# Design review: a nanobody against a Bacteroidota ferredoxin subunit

The target was a Bacteroidota ferredoxin subunit of nitrite reductase or a ring-hydroxylating dioxygenase, possibly a single domain of it.

Target sequence: MKQILASFCLLLLLSCSGDDSTNNCNYLLNVGVNTTINLNLPQFSQLMFTSNSVYIPNQGNAGIIVINAGTGLYAWDAADPNHQLTNCSLLTIEGANGKCGCSDENEYSLFTGLSVNNPLPCALKAYRVTPLSNNQYSITN

Starting nanobody, numbered sequentially rather than by an antibody scheme: EVQLVESGGGLVQAGGSLRLSCVASGITLGDYPVAWYRQPPGNERDWVATIFGDVTEYADSVKGRFTVSRDNAKNTLYLQMNSLEPEDTATYYCWDNLDNIWGQGTLVTVSS

In silico complex, binder last:
């Protein structure tokens, strides 16, 4: 049991120590997204304020995180793009960052979609946000 | 229609410099992350650098030698490559995050 667990952990460490320079950012799927949000509704009203974000489940690969960046709204797939999609890939919102639930400690700025702390090849997968009337926005790809 | 067209590749001696360009149409560079990748002959595509806004990130292998930048007036992404090494030989690609579109690439060959 301990030897099997230790061997499994060693294999994982070898995989983690592998050179990720071959990452082509092809881990996530191009799932169709076409949805509308309304900031006048309680679910989305916090998006009126800079630095606030909302998670929308059941869209894209692992849901969508929308943030008010001050200059506009950005929509990011909530799946970590830097490894194969797994149960732990869902980003957890921590302030203005999204943190991968896997042991890799991958963390991204929701303002930019770029990794924080350590450079990573793949930015968060973006979705187009288009303003409509009456505090509504479409989110599409 | 979103299009990315790379240029500026060529043959250069080790220790030399090149500047690559990626001209975009159908998007505004700087509104979403854009990146440079490279594919060495017979190998997988490797990440080189990403820019969004004023934030840049680099692969460890190019940090300090390569600089990514943009010119918003020309809607053009640049990669300044200094102190080139034979290991930098590759086809260089520009990538747009929003539409997941790649350019056709520009070949850089660094001779020893």

Nothing here was measured in an experiment; all structures and effects on binding were predicted by computation.

## CDR1 and CDR2 beside target Y74

The first mutant, Y32D, replaced a tyrosine in the binder's CDR1 that rested against target Y74 and A126. It underperformed the starting design, the initial reference, by a wide margin in silico. The aspartate only grazed target R128, the binder shifted, and neighboring P33 lost its contacts with target W76, L114 and A123. A short, charged side chain probably could not replace the broad ring that had seated this loop on the target.

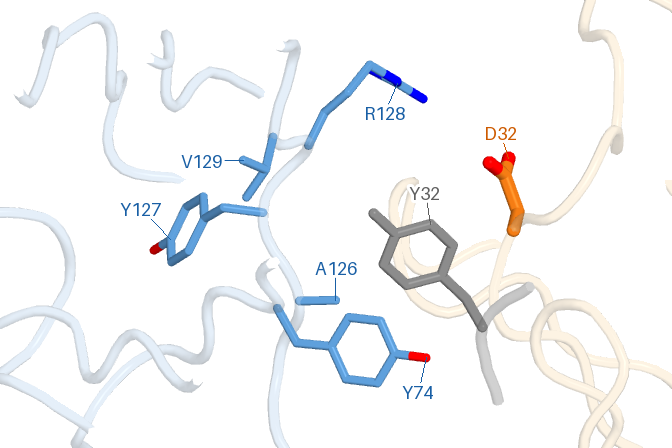
Y32D near target Y74, A126 and R128, with the old side chain in gray, the new one in orange and target residues in blue. The close-ups each come from a single predicted structure, whose polar contacts are dashed; only those that persist from model to model count as bonds in the text.

F52W enlarged a CDR2 ring that lay against target Y74, T112 and L114. The predicted effect was negative. The tryptophan kept Y74 and T112 but traded L114 for W76, and in the shifted pose binder Y32 left target Y74 and A126, while binder P33 left L114. The larger ring seemed to fit only by displacing CDR1.

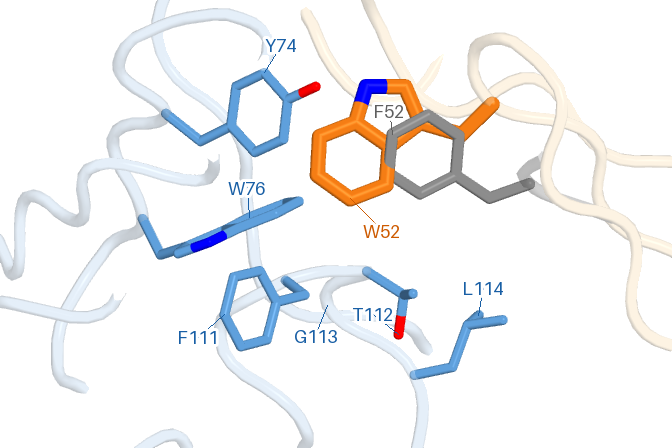
F52W among target Y74, W76, T112 and L114.

## The CDR loops across the target face

D31F+F52L+N97Y+L98G altered all three loops. Besides F52, it replaced binder D31, which brushed target Y74; N97, which hydrogen-bonded to the backbone of target L124 and A126; and L98, which lay along target A126, Y127 and R128. The combination was computed to be highly unfavorable, and the starting design remained the reference. No reliable binding pose emerged. Losing the asparagine's backbone bonds and the leucine's side chain could have unseated CDR3, although the mutant did not separate the individual effects.

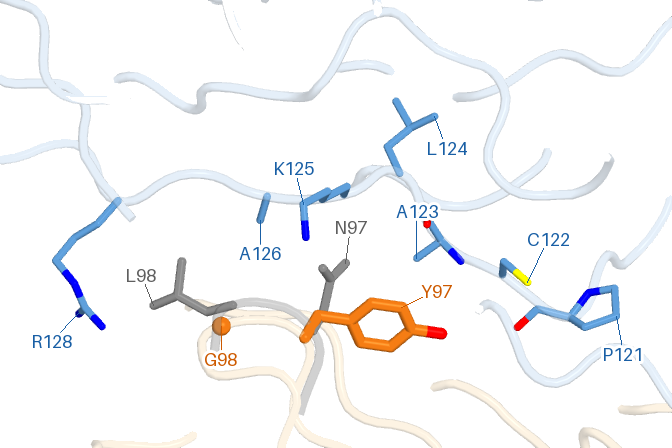
N97Y and L98G overlaid on the reference pose, beside target A123, L124, A126 and R128.

Next came L29F+D31R+E57Y+N100D. Binder L29 had no consistent target contact, D31 and N100 only skimmed target Y74 and N30 respectively, and E57 hydrogen-bonded to target S115 while touching P119. This mutant outperformed the starting design in silico and became the reference, with all four substitutions carried forward.

Binder R31 lay against target Y74 and hydrogen-bonded to it through its own backbone. Y57 bonded to the backbone of target S115 and kept the P119 contact, D100 formed a salt bridge with target K125, and F29 still had no steady partner. Some packing was lost, including binder W47 against target L120 and binder F52 against Y74. The new charge pair and closer CDR1 contact may have outweighed those losses, but no substitution could be credited alone.

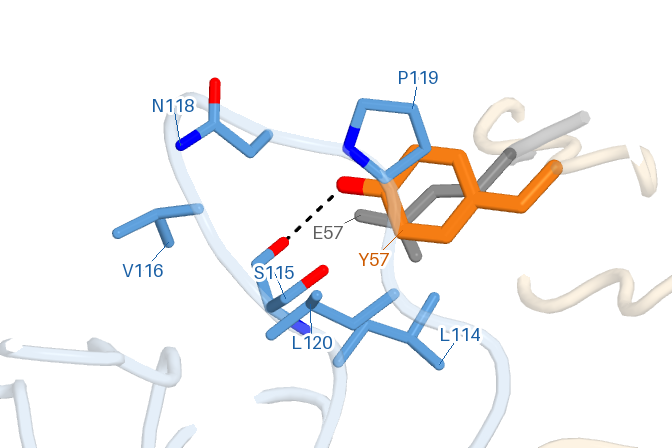
E57Y beside target L114, S115 and P119.

In R31E+F52Y+Y57F+L98I, the outgoing binder residues were R31 at target Y74, F52 at T112 and L114, Y57 at S115 and P119, and L98 at R128. The set was predicted to be very harmful and was dropped. The binder moved: E31 had no stable contact, Y52 turned to target Y74 and W76, and F57 to T112. Although I98 reached target A126 and Y127 as well as R128, binder Y32 lost Y74, W76 and A126. As with F52W, new contacts elsewhere apparently did not make up for dislodging Y32.

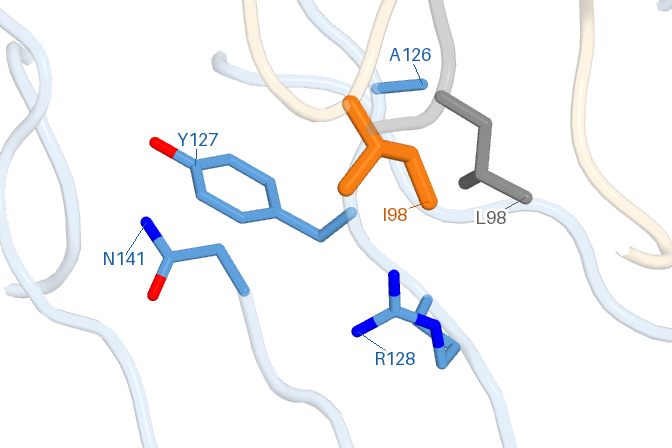
L98I next to target A126, Y127 and R128.

R31D+Y32F+V55I+Y57F restored the aspartate beside target Y74, enlarged a valine touching target L114, and removed the hydroxyls of two binder tyrosines. Of these, Y32 had contacted target Y74, W76 and A126, and Y57 had bonded to the S115 backbone. Together the substitutions were expected to hurt binding severely, so the reference stood. Binder D31 still met Y74 and I55 still met L114, while F57 lay against L114, S115 and P119 without the hydrogen bond. F32 retained only a glancing contact with A126. Weakened packing at position 32 was a plausible cause, though it was not isolated.

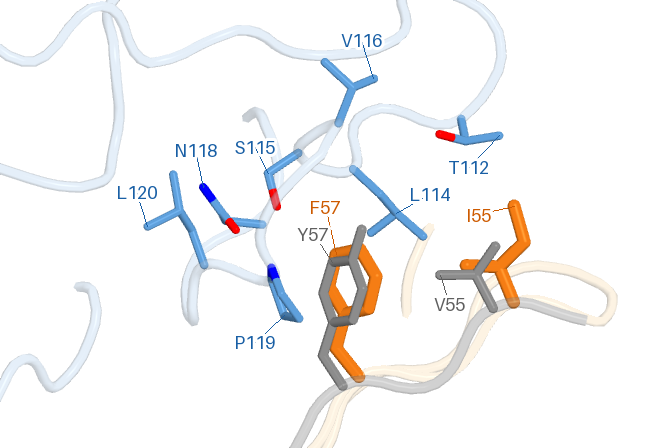
Y57F and V55I near target L114, S115 and P119.

## CDR1 and CDR3 around target A123 to R128

V34N put a polar side chain at a CDR1 position where valine had no persistent contact with the target. It was computed to be favorable and joined the reference. The asparagine made no steady contact either, so the interface contacts did not explain the gain. An indirect effect on the shape of CDR1 was possible.

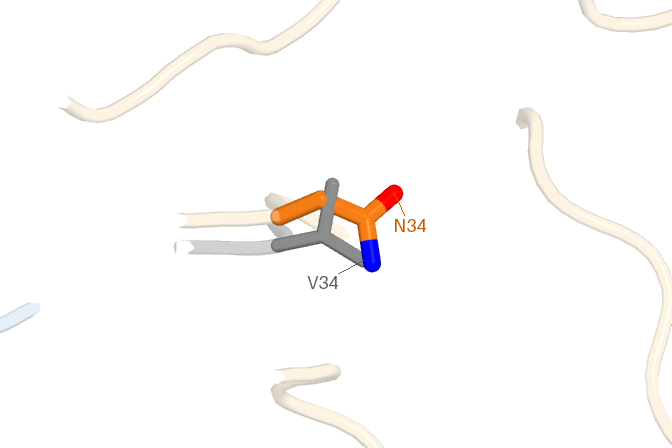
V34N in the binder, with no target residue close enough to be drawn.

N97Y, now on its own, replaced the CDR3 asparagine that hydrogen-bonded to the backbone of target L124. Its predicted effect was strongly negative, and it was not kept. The binder could no longer be placed with confidence. A compact amide can pair with exposed backbone at close range, whereas a tyrosine was probably too long and bulky to do so here. This substitution could by itself have accounted for the poor showing of the earlier combination containing it.

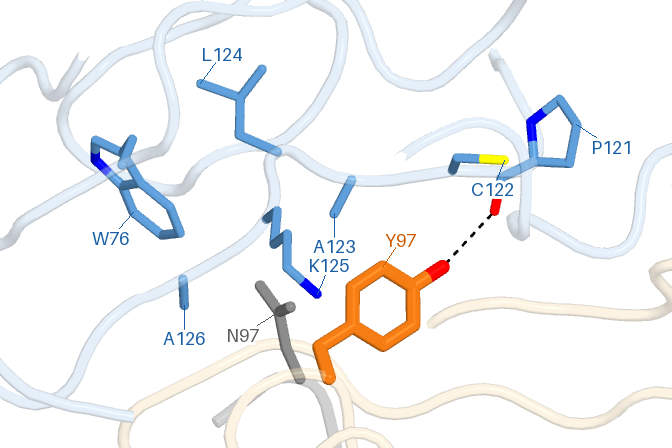
N97Y beside target A123, L124, K125 and A126.

P33S exchanged a CDR1 proline that sat against target L114 and A123. The substitution was predicted to be harmless but brought no clear benefit, and the reference kept proline. Serine made only faint contact with L114 and A123, while binder D46 picked up target T22. The proline ring thus appeared dispensable, at least with a small replacement.

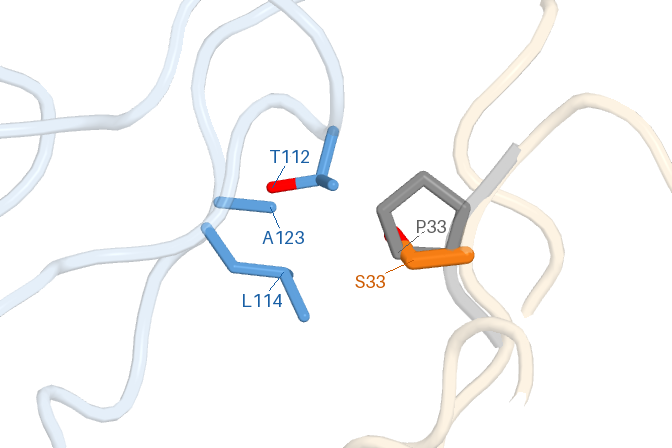
P33S near target T112, L114 and A123.

With L98F, an aromatic ring took the place of the CDR3 leucine that leaned on target R128. The mutant greatly underperformed the reference in silico and was set aside. It yielded no dependable pose from which to read contacts. Aromatic rings often stack well with arginine, but this site may have lacked room for a larger, flatter side chain.

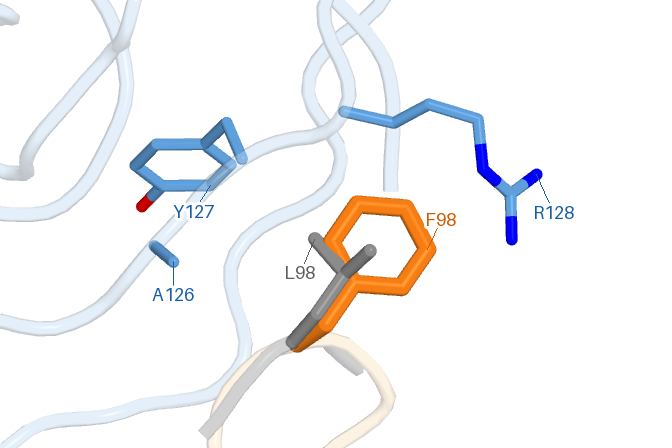
L98F alongside target A126, Y127 and R128.

## CDR2 and its neighbors around target T112 to P119

T50I+F52I+Y57H+N97S combined three CDR2 substitutions with one in CDR3. Binder T50 had lightly touched target L114 and P121, F52 had covered T112 and L114, and Y57 and N97 had bonded to the backbones of S115 and L124 respectively. The result was computed to be much less favorable than the reference. With no trustworthy pose, the cause stayed uncertain. Serine may have been too short to reach the L124 backbone, and isoleucine may have filled the space of the F52 ring poorly.

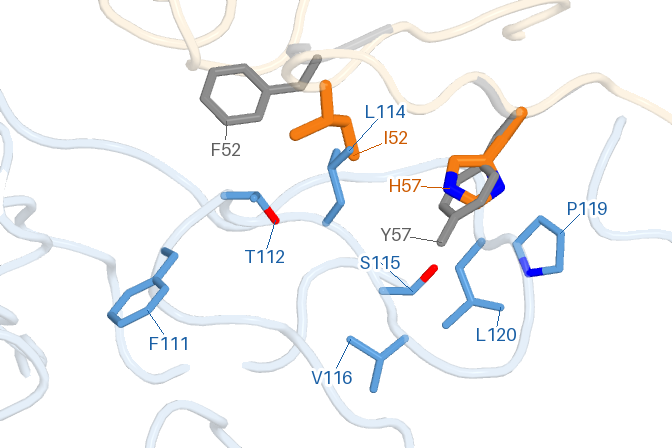
F52I and Y57H superimposed on the reference pose, near target T112, L114, S115 and P119.

R31Q+Y32I+P33M+F52Y rewrote adjoining parts of CDR1 and CDR2. In the reference, the backbone of binder R31 bonded to target Y74, Y32 met Y74, W76 and A126, and P33 and F52 shared target L114. This mutant was expected to hurt binding greatly and was not adopted. Its placement on the target was unresolved. Removing the ring at position 32 while adding bulk at 33 and 52 might have spoiled the fit of both loops.

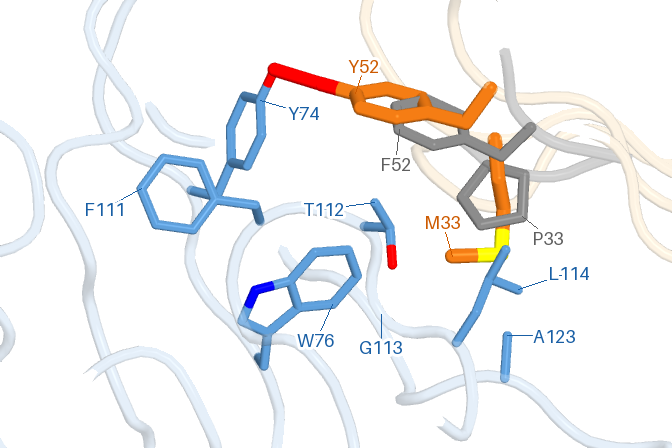
F52Y and P33M among target Y74, W76, T112, L114 and A123.

R31K+Y32W+Y57W+L98I kept each side chain within its chemical class. It affected binder R31 and Y32 around target Y74, Y57 at S115 and P119, and L98 at R128. The predicted effect was large and negative, leaving the reference unchanged. No convincing complex was obtained. Preserving charge and aromatic character was evidently not enough, perhaps because the tryptophans needed more room or the isoleucine branched in an awkward place.

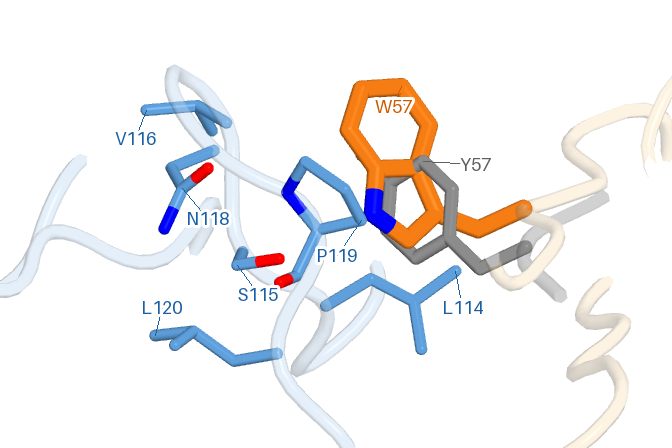
Y57W beside target S115, N118 and P119.

V55S swapped the CDR2 valine touching target L114 for a small polar residue. It was predicted to be harmful, and valine was retained. Serine scarcely reached L114, although binder Y57 gained a contact there. The likely cost was the loss of nonpolar cover over the target leucine, which a hydroxyl supplies poorly.

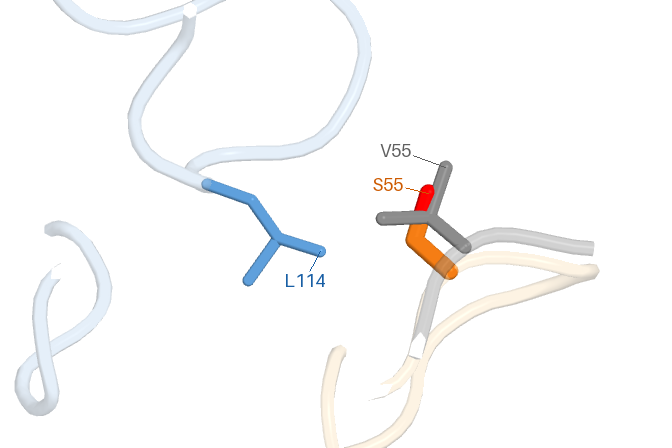
V55S next to target L114.

Y57L replaced the CDR2 tyrosine that bonded to the backbone of target S115 and rested on P119. It was predicted to be helpful and entered the reference. Leucine kept the P119 contact without the hydrogen bond. Framework contacts seen in the starting design also returned: binder Y37 bonded to the backbone of target P121, and binder W47 met target L120. The S115 bond therefore appeared unnecessary, and a smaller nonpolar side chain may have let the framework settle against this target loop.

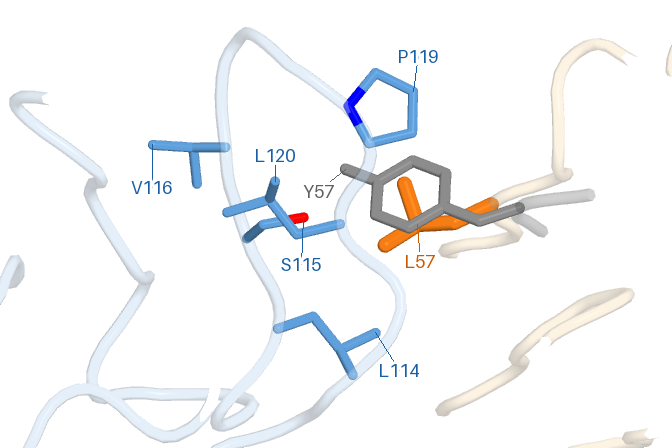
Y57L near target S115, P119 and L120.

## The interface as a whole

The best design overall carried L29F+D31R+V34N+E57L+N100D relative to the start. It far outperformed the starting design in silico, and its interface was predicted with confidence.

Final sequence: EVQLVESGGGLVQAGGSLRLSCVASGITFGRYPNAWYRQPPGNERDWVATIFGDVTLYADSVKGRFTVSRDNAKNTLYLQMNSLEPEDTATYYCWDNLDDIWGQGTLVTVSS

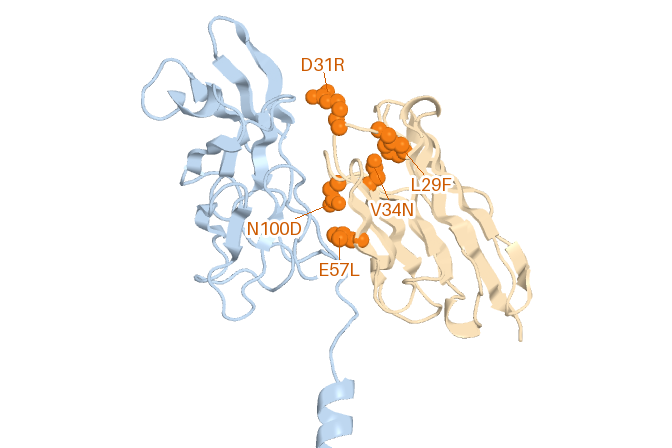
The final complex, with the target in pale blue, the binder in pale orange and side chains that differ from the start as orange spheres.

In CDR1, the predictions favored tyrosine at binder position 32, against target Y74 and A126. In CDR3, they favored asparagine at 97 for the target L124 backbone and leucine at 98 against R128. Around target L114 they preferred phenylalanine at binder 52 and nonpolar valine at 55, while position 33 tolerated serine. At 57, leucine against target P119 was preferred to a hydrogen-bonding tyrosine.

Binder N34 was favored without a direct contact. F29, R31 and D100 were supported only as part of a group, and the D100 salt bridge was not among the final contacts. The modelled interface also included a salt bridge from binder D99 to target R128 and contacts from binder Y37, E44, W47 and W95, none of which was varied.

The predictions argued against larger aromatics at binder positions 52, 97 and 98, aspartate at 32 and serine at 55. Every mutant that replaced Y32 or pulled it off the target fared worse. Overall, they favored side chains sized to keep Y32 and N97 seated, with nonpolar cover over target L114 and P119.